# Mutations in a minibinder against a mycobacterial HTH protein

The target was an HTH cro/C1-type domain-containing protein from Mycobacteriaceae.

Target sequence, possibly a single domain of the protein: MIGVVAVPDSTERRAARHSSRAEVAFKRELVASRENAGLSQRRLAELMGVDPAAVRRIERLDSDPNLSTLRQYLTHCWASMELRVISQTTPTTDCRR

Starting minibinder, 94 residues: MEILKSKEKERNGAIYRAIRYRDDDGKEKDASFVLIDEGDDPAHPPLLVIYVSDDDDDDRSIMVEFSPSDAEEVRASDSELLALRLFERKVRER

All structures and binding effects described here were inferred by computation, not observed in experiments.

The site was largely helical and rich in arginine, with a hydrophobic patch at target V24 and L61. The binder laid its strands across this patch, covering it with V34, V49, Y51 and M63. Around it, binder E38, D58 and E65 formed salt bridges with target arginines, and binder R11 paired with target E23. Each variant was made from, and compared with, the best design so far, called the baseline.

## G13L and H44F

Both mutations lay in binder loops. G13 had no stable contact, and H44 only grazed target R21. The variant ranked higher and became the baseline. L13 packed against target R13 and A16, whereas F44 found no steady partner. The added nonpolar contact from leucine probably helped, although neither mutation was tested alone.

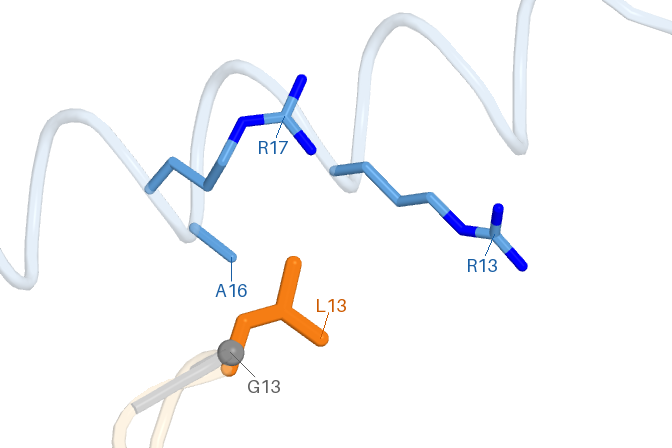
G13L beside target R13, A16 and R17, with the old side chain in gray, the new one in orange and target residues in blue. Throughout, dashed lines are the polar contacts of just the one model drawn; only those that persist from model to model count as bonds in the text.

## L47W, V49F and S53N

Along the binder's fourth strand, L47 touched target R21 and V24, V49 touched target V24 and L61, and S53 met target R56. Predicted affinity decreased. W47 kept only target R21, F49 exchanged target L61 for R28, and N53 added a hydrogen bond to target Q41. The aromatic rings may have fitted the hydrophobic patch less well than the smaller aliphatic side chains.

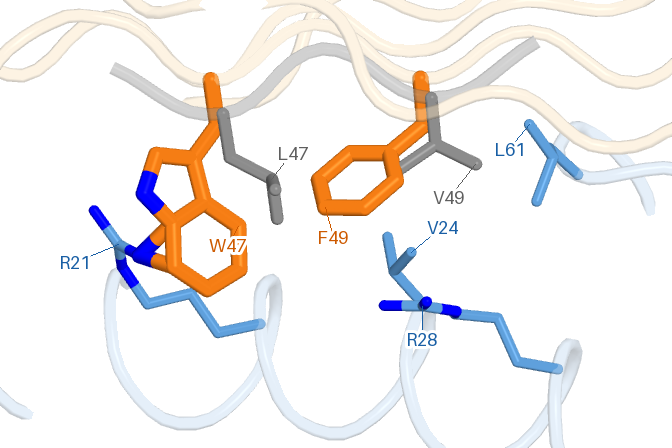
V49F and L47W with target R21, V24, R28 and L61.

## A18S and Y51E

Binder A18, on the second strand, lightly touched target R60 and D62. Y51 hydrogen-bonded to target Q41 and E59 and lay against E59, R60 and L61. The pair was predicted to be neutral and was not kept. E51 retained only target L61, while S18 hydrogen-bonded to target R60. New polar contacts, including one between binder Y16 and target E23, may have offset the loss of the ring.

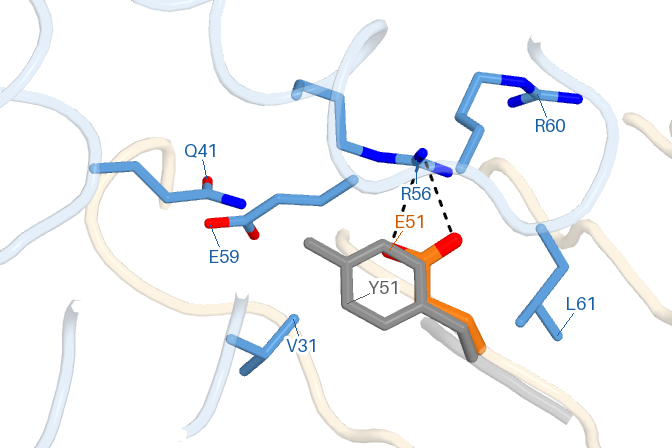
Y51E with target Q41, E59, R60 and L61.

## N12P and S61N

In the binder's loops, N12 rested on target A16 and made a backbone hydrogen bond with target S20, while S61 bonded to target R34. The variant ranked much lower. P12 lost the hydrogen bond and most of the packing, and N61 switched to target Q41. Proline restricts the backbone and lacks an amide hydrogen, so it plausibly disturbed its loop, though N61 may have contributed.

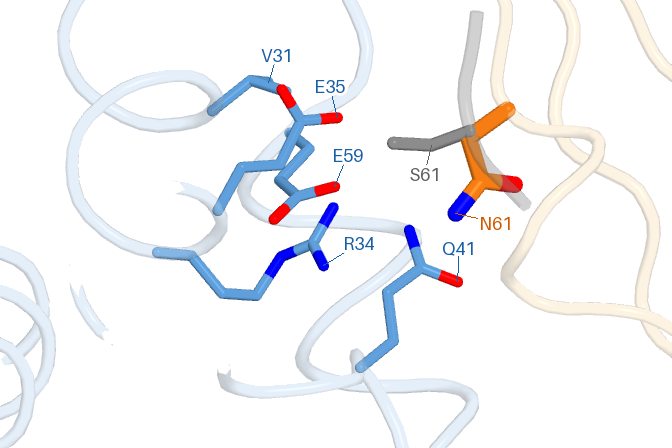
S61N with target V31, R34 and Q41.

## E38K and L47A

Binder loop residue E38 formed salt bridges with target R17 and R21, and L47 contacted target R21 and V24. Predicted affinity was essentially unchanged, and the baseline stood. Both new side chains scarcely reached the target, while binder Y16 gained a hydrogen bond to target E23. Tolerance of a charge reversal suggested that these salt bridges contributed little, as is common where water competes for charged groups.

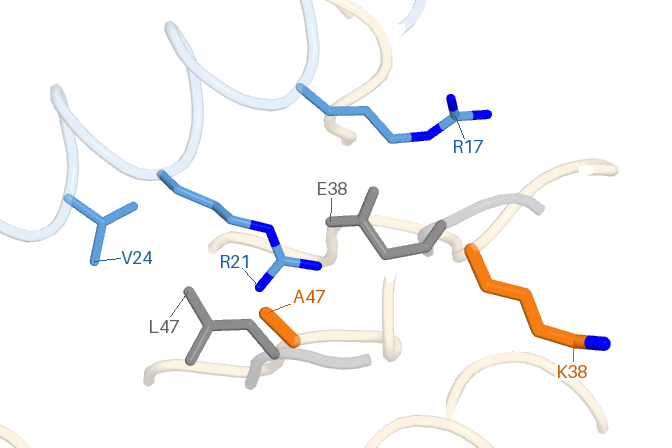
E38K and L47A with target R17, R21 and V24.

## R11Y, P45L and M63T

On the binder's first strand, R11 paired with target E23. Loop residue P45 made a backbone hydrogen bond to target R21, and M63, on the fifth strand, lay against target K27, R28 and L61. The combination was predicted to be strongly deleterious. No reliable binding arrangement emerged, so the contacts could not show which mutation was responsible.

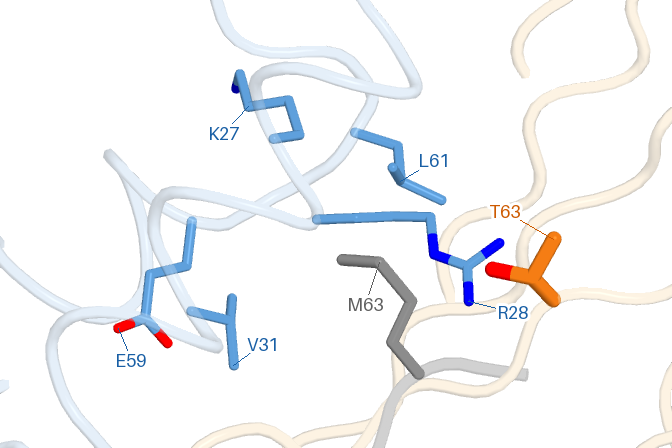
M63T, with the variant laid onto the baseline pose, near target K27, R28 and L61.

## N12S, A18L and D59Q

Binder N12 contacted target A16 and S20. A18 only brushed target R60 and D62, as loop residue D59 did target S40. Predicted affinity was lower. S12 lost the backbone hydrogen bond, and Q59 had no stable partner. L18 reached target D62, but binder S32 lost its packing against target R60 and L61. A looser loop at position 12 or crowding by leucine could have accounted for the decline.

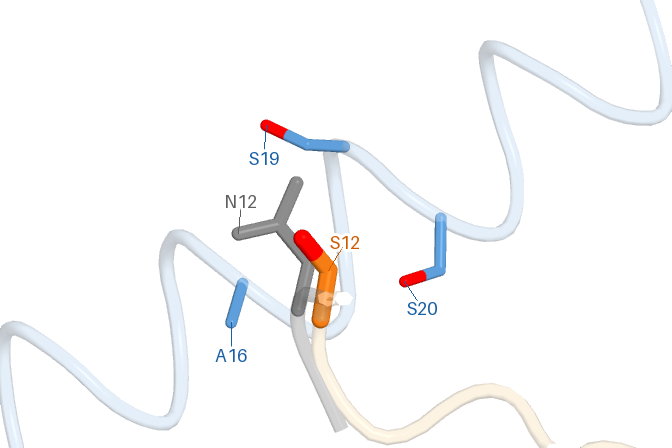
N12S with target A16, S19 and S20.

## S32V, M63F and E65R

Binder S32, on the third strand, hydrogen-bonded to the backbone of target L61. M63 touched target K27, R28 and L61, and nearby E65 paired with target R28. Predicted affinity decreased sharply. F63 kept methionine's partners and added target V31, but V32 lacked the hydroxyl for the hydrogen bond, and R65 gave up the salt bridge and sat near target R21. Lost polar pairing and charge repulsion probably outweighed any extra packing.

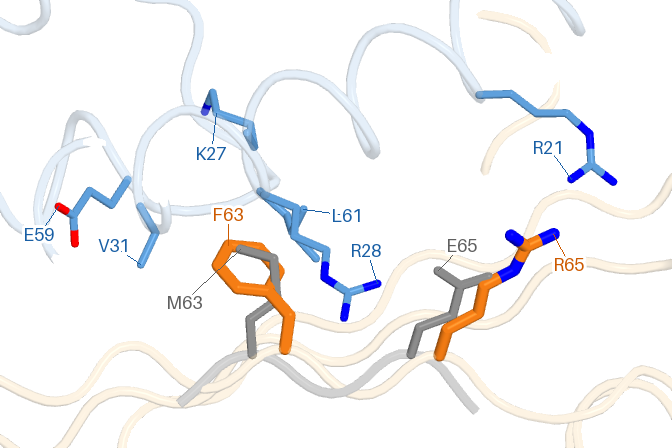
M63F and E65R with target R21, K27, R28, V31 and L61.

## D55P, S61T and E65L

Binder loop residue D55 grazed target R56, S61 bonded to target R34, and E65 formed a salt bridge with target R28. This variant ranked lower. P55 had no steady contact, while T61 preserved the hydrogen bond and also touched target Q41. L65 still lay against target R28 but could not complement its charge, a likely cost given the decline with E65R as well.

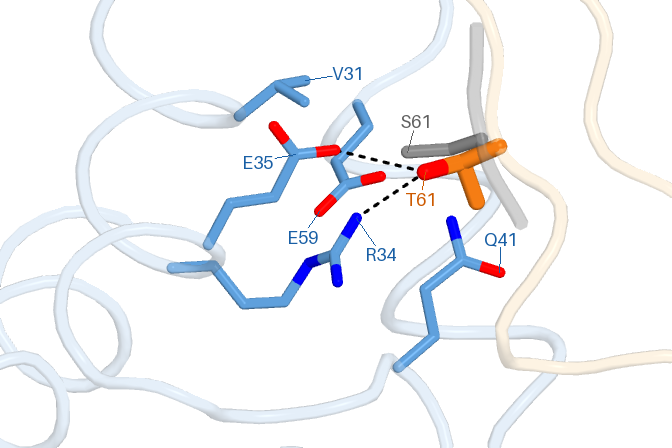
S61T with target V31, R34 and Q41.

## L13V and M63R

Binder L13 packed against target R13 and A16, and M63 against target K27, R28 and L61. Together the mutations were predicted to be deleterious. V13 touched target A16 and R17, and neighbouring binder N12 lost its backbone hydrogen bond. R63 retained only target R28. Arginine was probably a poor substitute for methionine between a leucine and basic side chains, although its effect was not isolated.

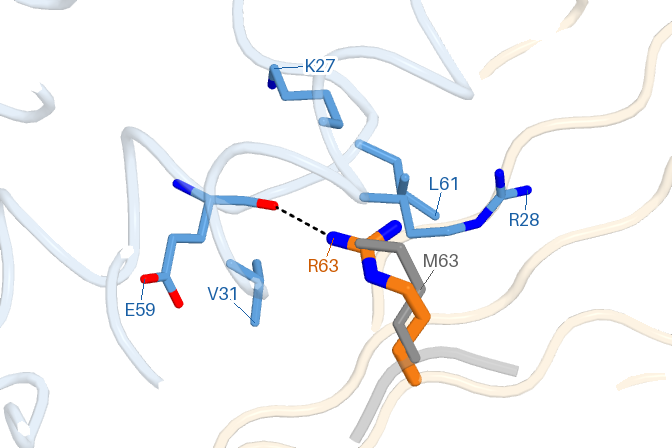
M63R with target K27, R28 and L61.

## F33M, E38S and S69E

Binder F33, on the third strand, skimmed target L61, E38 paired with target R17 and R21, and helical S69 made no stable contact. Predicted affinity increased, and all three mutations entered the baseline. None of the new side chains made substantial contact. Instead, binder D37 gained a salt bridge to target R17 and a backbone hydrogen bond to target R21, and binder D40 reached target P8. Serine may have let this loop settle differently, but the gain could be assigned only to the combination.

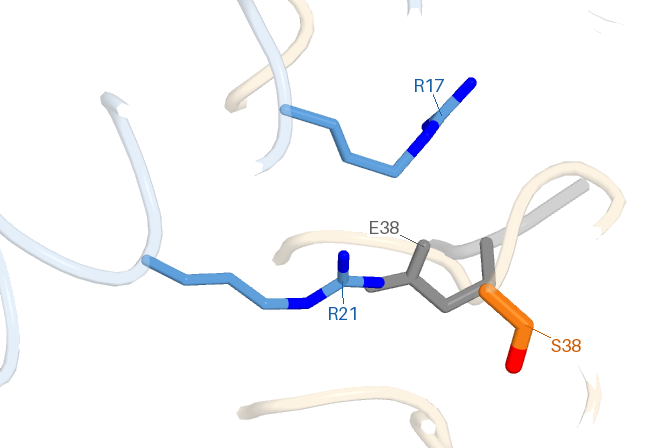
E38S with target R17 and R21.

## V34A, F66I and D78G

Binder V34, on the third strand, covered target V24 and L61. Neither F66 on the fifth strand nor D78 in a loop had a steady target partner. The variant ranked level with the baseline and was not retained. A34 made only marginal contact, while binder V49 gained packing against target R28. The full bulk of valine appeared dispensable at position 34.

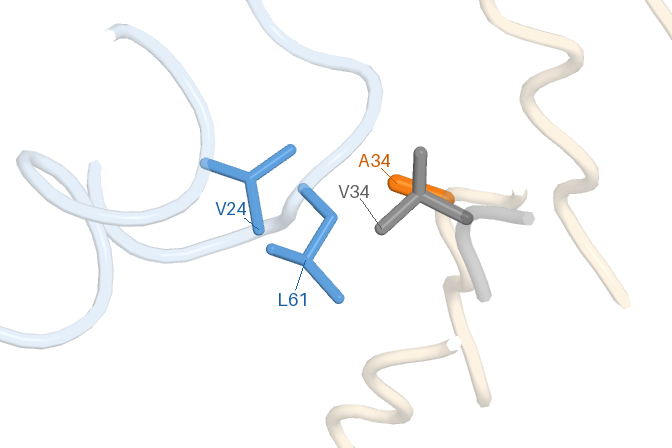
V34A with target V24 and L61.

## A18G and S61P

Binder A18 lightly touched target R60 and D62, and in this baseline S61 hydrogen-bonded to target Q41. Predicted affinity was far lower. G18 made a backbone hydrogen bond to target D62, while P61 traded its polar contact for packing against target V31. Binder V34 also lost hold of the hydrophobic patch. Glycine can destabilize a strand and proline can redirect a loop, so either might have altered the fit.

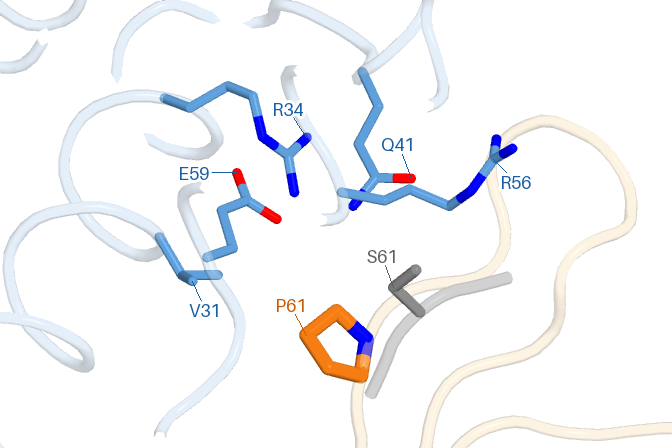
S61P with target V31, R34 and Q41.

## K9F, V34A and V64L

On the binder's strands, K9 grazed target D62, V34 contacted target V24 and L61, and V64 had no stable contact. The set was predicted to be neutral, leaving the baseline in place. F9 packed against target D62, A34 kept target L61, and L64 just reached target R28. Alanine again seemed adequate at position 34, and the added ring brought no evident net gain.

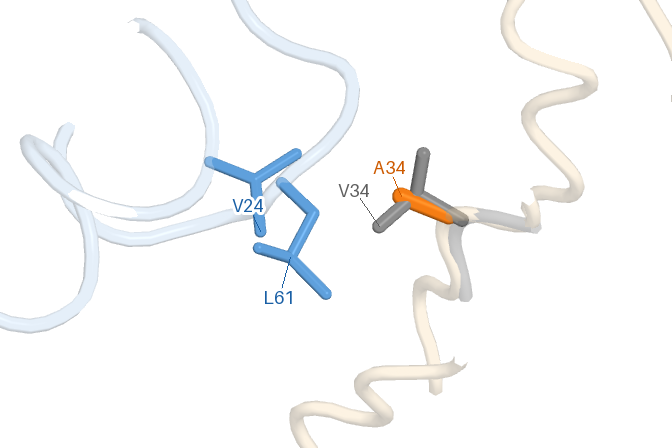
V34A beside target V24 and L61.

## M33V, L47M and Y51R

Binder M33 skimmed target L61, L47 touched target R21 and V24, and Y51 engaged target Q41 and E59 through L61. The variant ranked lower. V33 had no steady contact, and M47 lost target V24. R51 packed against target V31 and L61 and bonded to the E59 backbone, while binder D37 and D40 lost their recently acquired contacts. Since glutamate had been tolerated at position 51, positive charge near the basic target surface may have mattered more than removal of tyrosine.

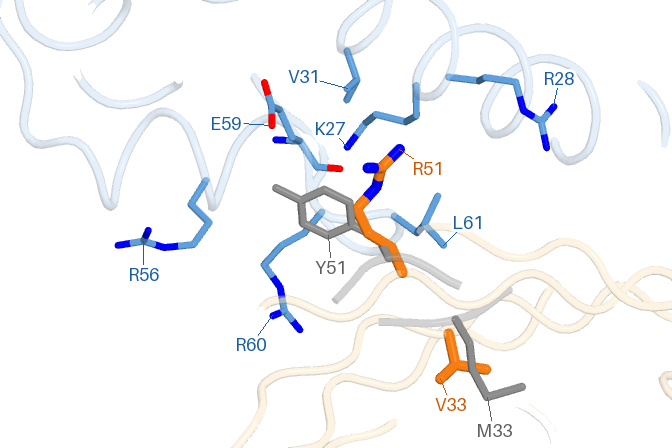
Y51R and M33V with target V31, E59, R60 and L61.

## L13K, Y16T and S53D

Binder L13 lay against target R13, A16 and R17. Y16, on the second strand, covered target L61 and D62, and S53 met target R56. Predicted affinity decreased greatly. The binder shifted on the target, leaving K13 just brushing target S20, T16 bonded to target D62 and D53 without a stable partner. Lysine was probably ill suited to leucine's arginine-flanked site, and threonine could hardly replace the surface of an aromatic ring.

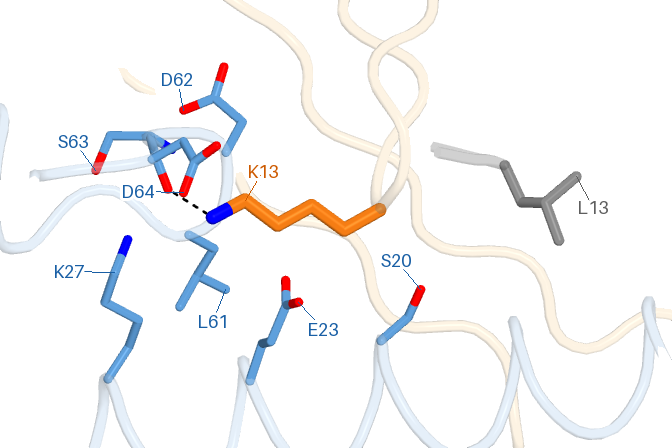
L13K, with the old binder laid onto the new pose, shown with target S20, E23, L61 and D62.

## R11Y and A14S

Binder R11 formed a salt bridge with target E23, and A14, on the second strand, grazed target S20. The pair was predicted to be strongly deleterious. S14 gained a hydrogen bond to target S20, but Y11 hardly touched the target, and binder D37 lost its bonds to target R17 and R21. Both variants containing R11Y fared very poorly, which pointed to the lost arginine without isolating it.

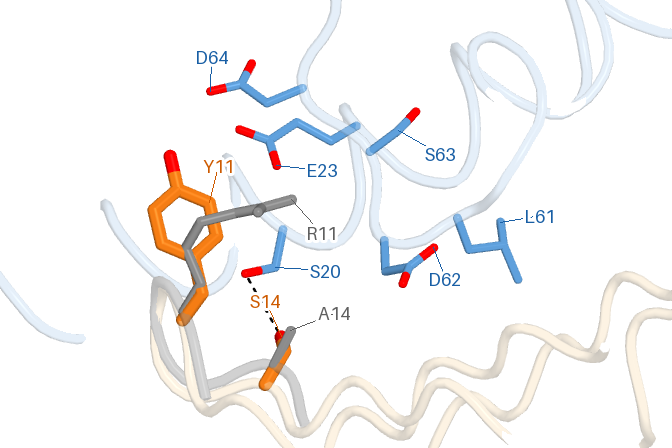
R11Y and A14S with target S20 and E23.

## K9F, I62L and D78G

Binder K9 lightly touched target D62, while I62 on the fifth strand and loop residue D78 had no steady contacts. Predicted affinity stayed about the same, and the mutations were not kept. F9 again packed against target D62. The salt bridge from binder R11 to target E23 disappeared, suggesting either that the new packing compensated or that this bridge alone did not explain the R11Y results.

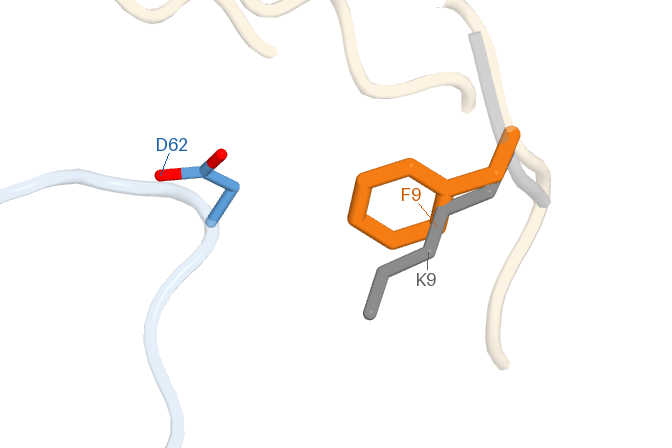
K9F with target D62.

## The final design and the target's preferences

The best design carried G13L, F33M, E38S, H44F and S69E. It ranked far higher than the starting design, and its interface was predicted with confidence.

Final sequence: MEILKSKEKERNLAIYRAIRYRDDDGKEKDASMVLIDSGDDPAFPPLLVIYVSDDDDDDRSIMVEFSPEDAEEVRASDSELLALRLFERKVRER

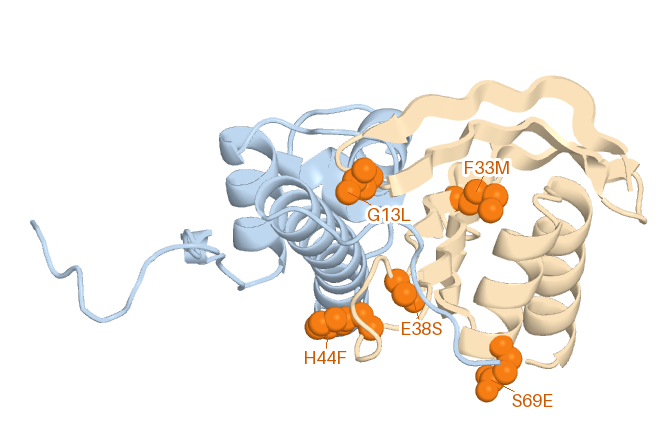
The final complex, with the target in pale blue, the binder in pale orange and side chains that differ from the start as orange spheres.

The predictions favored moderately sized nonpolar side chains over target V24 and L61, notably binder V49 and M63, with aromatic Y16 alongside. They also favored leucine at binder position 13, against target A16 and its flanking arginines. Around this packing, the preferred binder residues were polar: R11 near target E23, N12 at target S20, S32 bonding to the backbone of target L61, S61 near target Q41, and acidic E65 opposite target R28. Serine at binder position 38 accompanied a favorable loop arrangement in which D37 met target R17.

Some contacts appeared replaceable, since variants with alanine at binder position 34 or 47, or glutamate at 51, held their rank. Because mutations always came in groups, each positional preference remained an inference. Within that limit, the predictions favored a binder that avoided proline at 12 and 61, aromatic rings at 11, 47, 49 and 63, and positive charge at 13, 51, 63 and 65, where it faced an already basic surface.